Redesigning a minibinder against a four helix bundle protein

The target is a four helix bundle protein: MSYQKYRVKSPIKSFRDLEVYQKTIELSNGITTLPFLKGEEFEKDCEEIKAAAEKIPKLIAEAYGDRFDSHELAHKKITHAVSLSANMITKIDLLREKFSGNKEEKEELDKLLTKYQAQKRKILNLRSAWVRIAEMYPDKKKQN

The starting binder has 92 residues: MSIVQEFKEALKEMRKAVQKEFEKSGKKDYALNISLELIDPFLENAGDDIPKDLFLKYAENIYQLGKDNSDDSEDLAKQSEKAKEFVDRLKQ

Predicted structure:
Amino acid sequence: MSYQKYRVKSPIKSFRDLEVYQKTIELSNGITTLPFLKGEEFEKDCEEIKAAAEKIPKLIAEAYGDRFDSHELAHKKITHAVSLSANMITKIDLLREKFSGNKEEKEELDKLLTKYQAQKRKILNLRSAWVRIAEMYPDKKKQN
Amino acid sequence: MSIVQEFKEALKEMRKAVQKEFEKSGKKDYALNISLELIDPFLENAGDDIPKDLFLKYAENIYQLGKDNSDDSEDLAKQSEKAKEFVDRLKQ
């Protein structure tokens, strides 16, 4: 029995088909368009959030591209996406505290925080799945 | 029935749970897709002559994938716990 030939054809054809890619793009747009964050006192926070929010889906796409050629590189890139997601969650939580007396703004940030936490969990699950598949199937570049 | 065939029967039910969750994601959850990529070759190709090390590796990885992705699925959690029973038996 050849252990290195057991792969099922995937209906996911591109990183653009990945839920975590699509949802992190959607959440990034949701944050960058919030009208109550346009004040000068939030400018630095919004710039940091925009940079992280843009980078997370890019890292996911790059990790997906590396997944068969270098498990190590894919793992590093997806771990970086997890770290940026954790930082994003912290930033949204701190912003939420600044709106504790503003029910509507706080509630909108609460919704985004919950959605980011769900996506961070799914990014972690993807990383774990890639570890599992790497244990069964070595990198393409190292296969003989 | 051999332990390999017992595990294959359990995997048929687990596959249904994984496929259901995968379809609920719009077929966009790659971790669930990877779970199918481990389950299907075992169902298709594993016989009673499978090396014990390989059998355990499949069982452990299939169990962990199911568990990791079962937060919102009671059925997948149940099937993952059944897979764990096989992992435990194989380690004895």

The site combines the target's N-terminal loop (Y3 to I12), a patch around E19, and a helix running from R121 to M136, where nonpolar A129, I133 and M136 lie among charged residues. The binder meets it mainly with helices 2 and 3. All structures and binding effects here are computed predictions, not experimental findings.

If S25H+K27M+D40V+P51V is made in the starting binder, binding is likely to be far poorer. S25, in helix 1, and K27, in the following loop, only graze target E19 and I12, while D40 and P51 have no lasting contacts. The variant cannot be placed reliably, and these sparse contacts do not explain why.

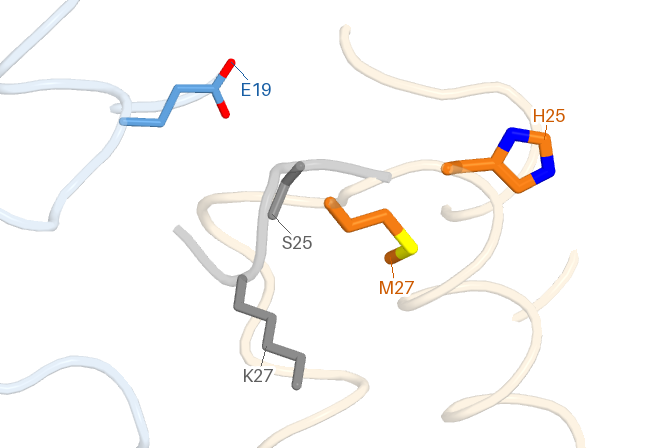
K27M and S25H laid onto the earlier pose near target E19, with old side chains gray, new ones orange and target residues blue. Here and below, any dashes link polar atoms that lie close in one sampled model; the discussion ignores those that don't recur across predictions.

Judged against the starting design, Y30I confers greatly diminished predicted binding. The tyrosine, in helix 2, nestles among target I12, L18, Y64, L126 and W130 and hydrogen bonds to R67. Isoleucine yields no dependable pose, perhaps because its branched shape fits this pocket badly.

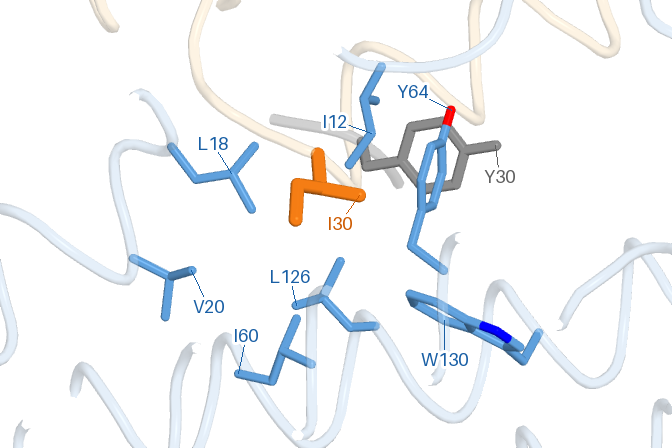
Y30I with target I12, L18, Y64, L126 and W130.

In silico, K28Q+I34W+L36R+D71S should lower affinity relative to the start. The binder's loops lose contact with target Q22 and a salt bridge to R121. In helix 2, W34 only brushes target A129 and I133, against which isoleucine sits closely. The pose shifts and binder Y30 partly leaves its pocket, possibly to accommodate tryptophan's bulk.

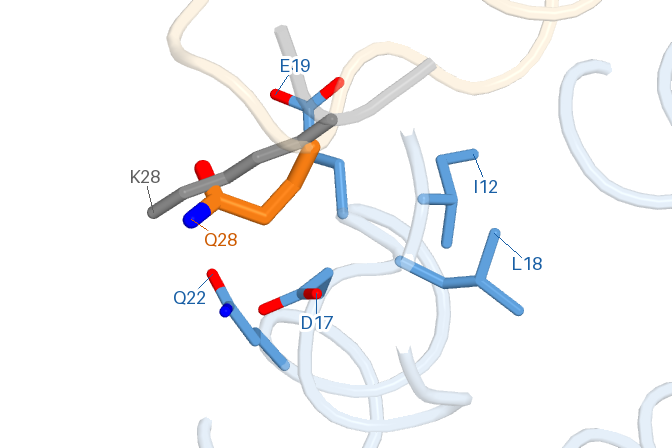
K28Q with target D17, E19 and Q22.

With the start as reference, L38F+P41N+N45I+Q64E is predicted to bind far better, and it becomes the best design so far. In helix 2, F38 retains leucine's contacts with target I133 and M136 and adds R132, whose flat, charged group can suit an aromatic ring. Positions 41 and 45 leave target Y6, with N41 hydrogen bonding to Y137 and I45 meeting Y3. E64, like glutamine before it, lies against target R132. No single change can claim the gain.

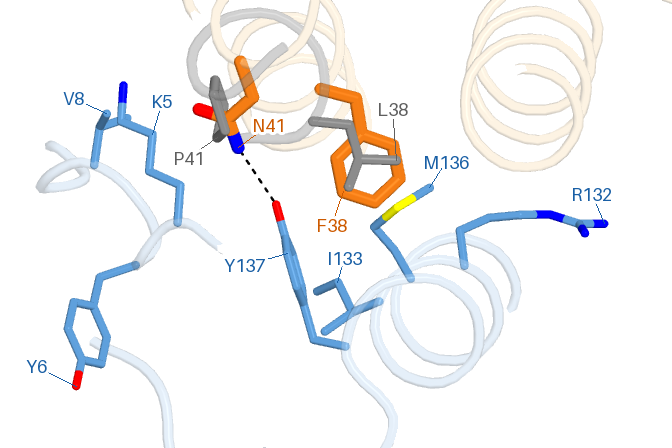
L38F and P41N with target Y6, R132, I133, M136 and Y137.

Should A31Q+F38Y+E44V+I45K be added, the target is expected to be held far more weakly. Y38 hydrogen bonds to target E135 but leaves I133, and K45 loses target Y3, while position 31 keeps its contact with target N125. Making two nonpolar contact residues more polar may be the cost.

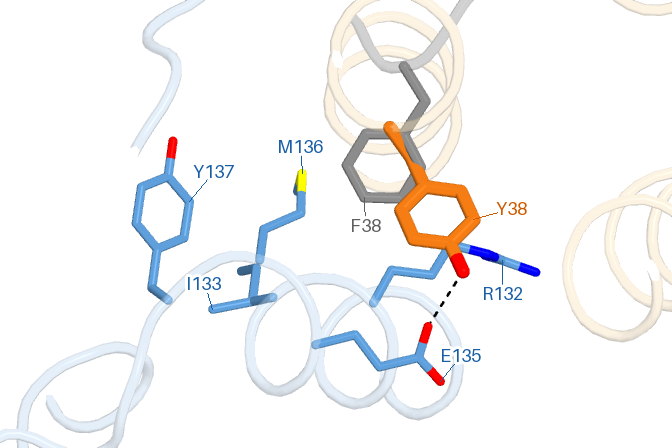
F38Y with target R132, I133, E135 and M136.

If Y30A+Y58W+D71E is made in the best design so far, binding is likely to be better, and all three changes carry forward. A30 nearly vacates the tyrosine's pocket, W58 in helix 3 stays against target M136, and E71 loses the salt bridge to target R121, although later models restore it. Binder I34 now meets target A129, so a small residue at 30 may let helix 2 settle, but the contacts do not clearly explain the gain.

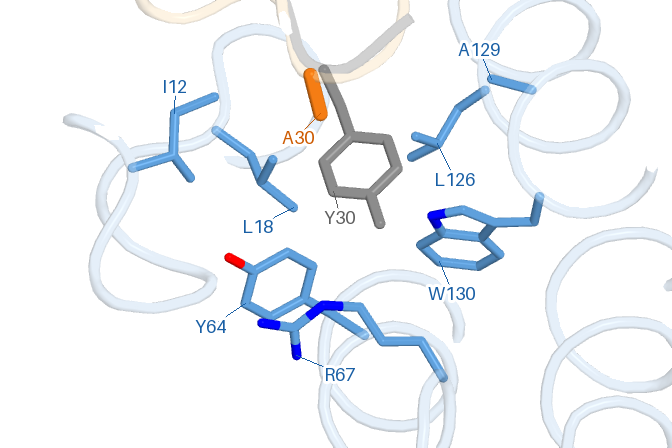
Y30A with target I12, L18, L126, A129 and W130.

Judged against this new best design, N33W+E44I+P51W+K57I confers much weaker predicted binding, with no reliable pose. It removes the side chains that hydrogen bond to target S10 (N33) and to the backbone of target E135 (K57). Nonpolar bulk probably replaces these bonds poorly, though the four effects cannot be separated.

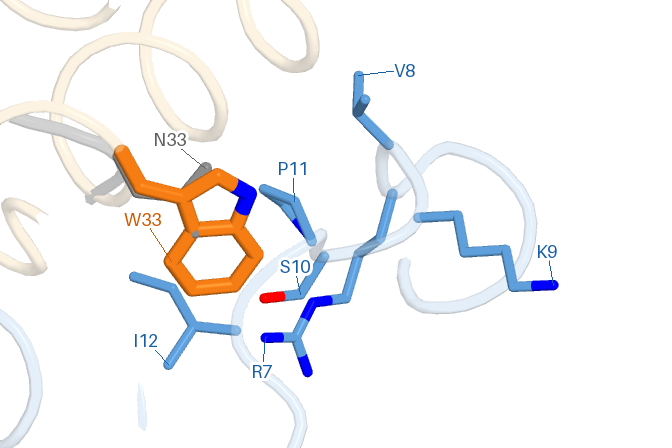
N33W with target K9, S10 and P11.

In silico, W58Y should leave affinity about the same, so W58 stays. Either ring covers target M136, and tyrosine's hydrogen bond to target Y137 brings no evident advantage. This suggests that the earlier gain owes more to Y30A, D71E or both than to tryptophan.

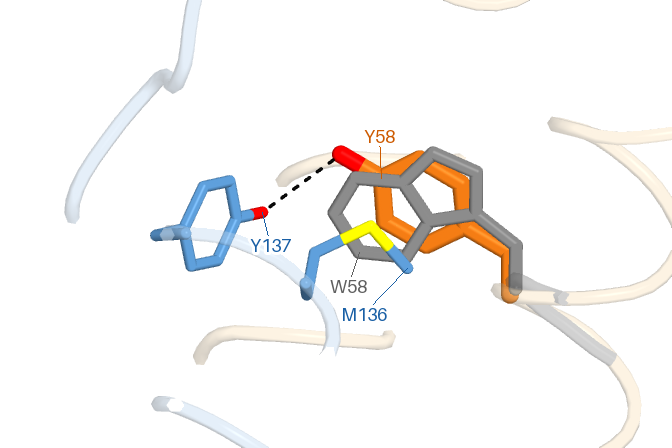
W58Y with target M136 and Y137.

Compared with the best design so far, E37N is predicted to bind better, and it is kept. Glutamate in helix 2 rests against target V8, whereas asparagine meets Y6 and hydrogen bonds to the backbone of K9. Binder N33 also gains a bond to that backbone, and F38 reaches target Y6. The shorter, neutral amide can donate as well as accept hydrogen bonds, which seems to suit the exposed backbone of a loop.

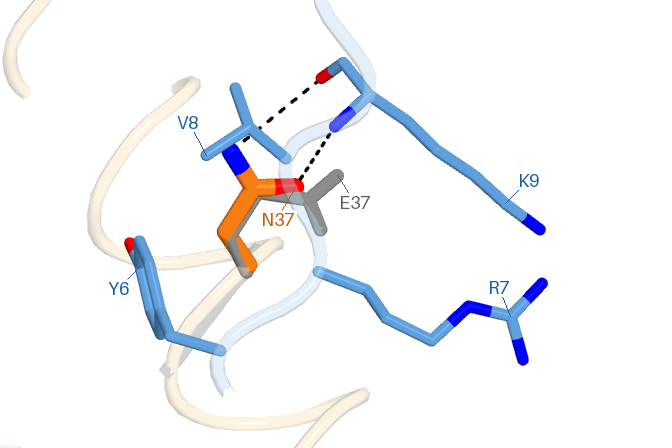
E37N with target Y6, R7, V8 and K9.

Should F22Y+N41E+I50V+N61M be adopted, the modelled hold on the target will be far weaker. N41, which by now touches target Y6 and bonds to the backbone of R7, gives way to a glutamate that bonds to target Y137 instead. Y22 in helix 1 scarcely reaches target P11, and M61 cannot keep asparagine's hydrogen bond to target R132. A looser grip on the target's loop is one plausible cause.

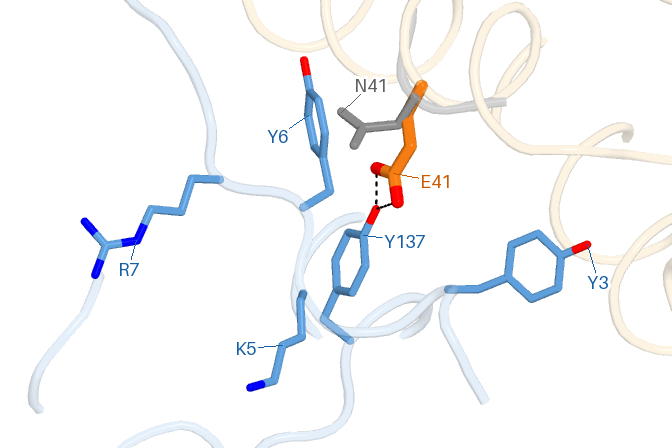
N41E with target Y6, R7 and Y137.

If F38L+N41P+E71D is made, restoring three starting residues, binding is likely to be poorer than in the best design so far. Leucine misses target Y6 and R132, and proline cannot bond to the backbone of target R7. D71 retains the salt bridge to target R121, which points to the helix 2 changes as the likelier cause.

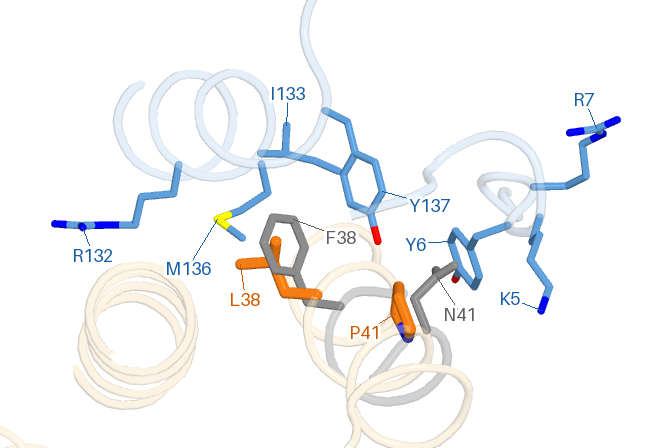
F38L and N41P with target Y6, R7, R132, I133 and M136.

Judged against the best design so far, K57R confers sharply diminished predicted binding. Lysine, in helix 3, lies along target E135 and M136 and bonds to the E135 backbone. Arginine keeps only the M136 contact, and binder N41 and E44 lose contacts with the target's loop. The charge is unchanged, so side chain shape probably matters.

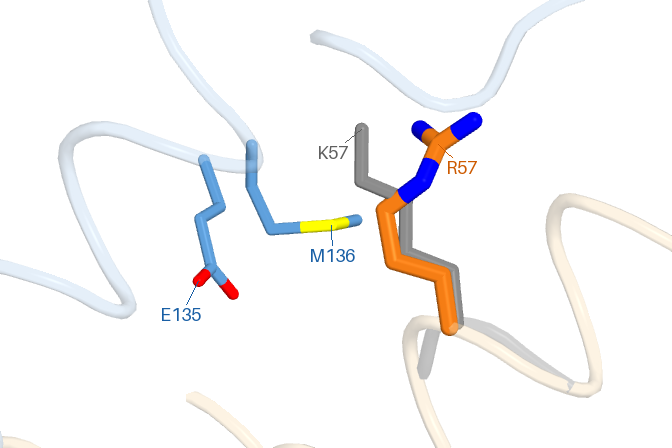
K57R with target E135 and M136.

In silico, I34Y+N37I+E44D+D68Y should lower affinity greatly. Y34 gains hydrogen bonds to target R67 and W130, and Y68 trades a bond to target S128 for one to R132. However, I37 cannot bond to the target's K9 backbone, and the shorter D44 loses the salt bridge to target R7. New bonds elsewhere apparently fail to offset losses along the loop.

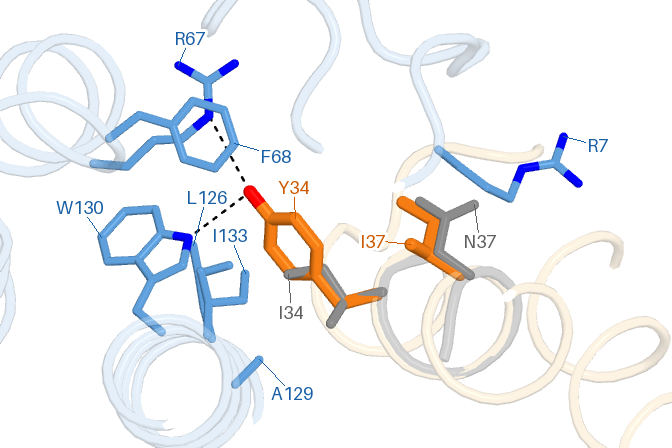
I34Y and N37I with target R7, R67, A129, W130 and I133.

With the best design so far as reference, K28M+D49N+K57R is computed to bind worse. In the binder's loops, M28 keeps the backbone bond to target E19 but loses the hydrogen bond to Q22, while N49 still bonds to target Y3. Here R57 retains the bond to target E135, which may be why the loss is smaller than with K57R alone.

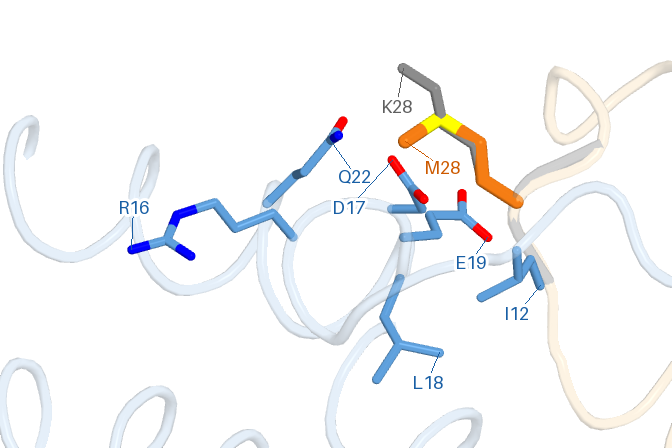
K28M with target D17, E19 and Q22.

Should N37D+D68L+E71D be adopted, the target is expected to be held much more weakly. Aspartate resembles asparagine in size but lacks its hydrogen bond donor, and both binder positions 37 and 33 lose their bonds to the target's K9 backbone. L68 gives up the bond to target S128 and D71 disengages from R121, so several losses may contribute.

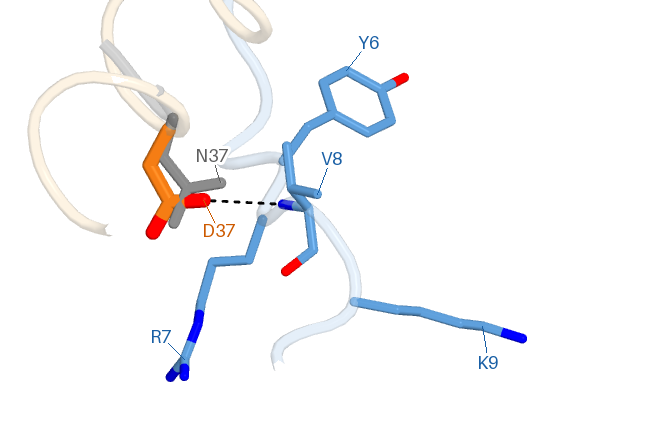
N37D with target Y6, R7, V8 and K9.

If F22G+E44Y+I50V is made, binding is likely to be far poorer, and no trustworthy pose emerges. Glycine removes the ring that covers target P11 and may destabilize helix 1, tyrosine cannot form the salt bridge to target R7, and valine shortens a side chain that meets target Y3.

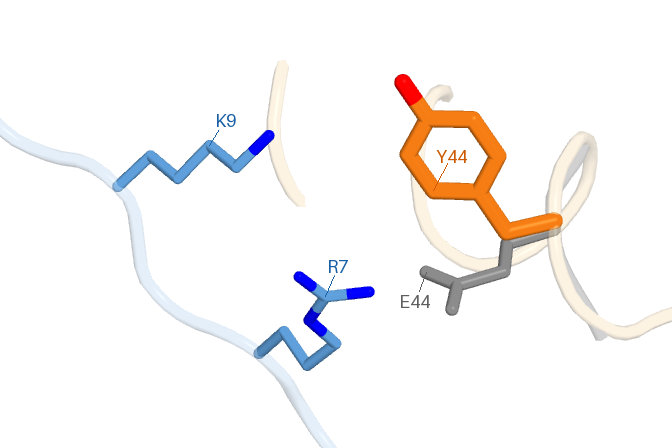
E44Y laid onto the earlier pose, with target R7 and K9.

The best design overall combines Y30A+E37N+L38F+P41N+N45I+Y58W+Q64E+D71E and is predicted to bind far better than the start: MSIVQEFKEALKEMRKAVQKEFEKSGKKDAALNISLNFIDNFLEIAGDDIPKDLFLKWAENIYELGKDNSEDSEDLAKQSEKAKEFVDRLKQ

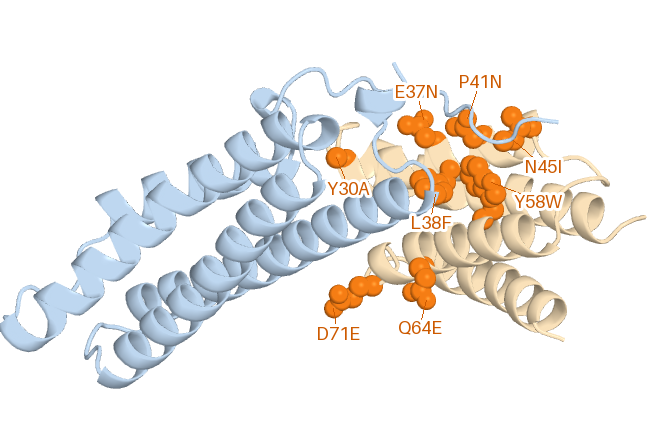
The final complex, with the target pale blue, the binder pale orange and side chains that differ from the start as orange spheres.

The predictions favor a binder that holds the target's N-terminal loop and its R121 to M136 helix together. Along the loop, they favor asparagines at binder positions 33, 37 and 41 for backbone hydrogen bonds, glutamate at 44 for target R7, phenylalanine at 22 for target P11, and nonpolar residues at 45, 50 and 54 around target Y3. Along the helix, they favor isoleucine at 34, phenylalanine at 38, lysine at 57, tryptophan or tyrosine at 58, aspartate at 68 and an acidic residue near target R121. Binder K28 secures the patch around target E19, and position 30 can be as small as alanine.

The predictions argue most directly against isoleucine at 30 and arginine at 57, each tested alone. Combined changes also suggest avoiding large rings at 34, tyrosine at 38, and acidic or nonpolar replacements for the three asparagines that face the target's loop.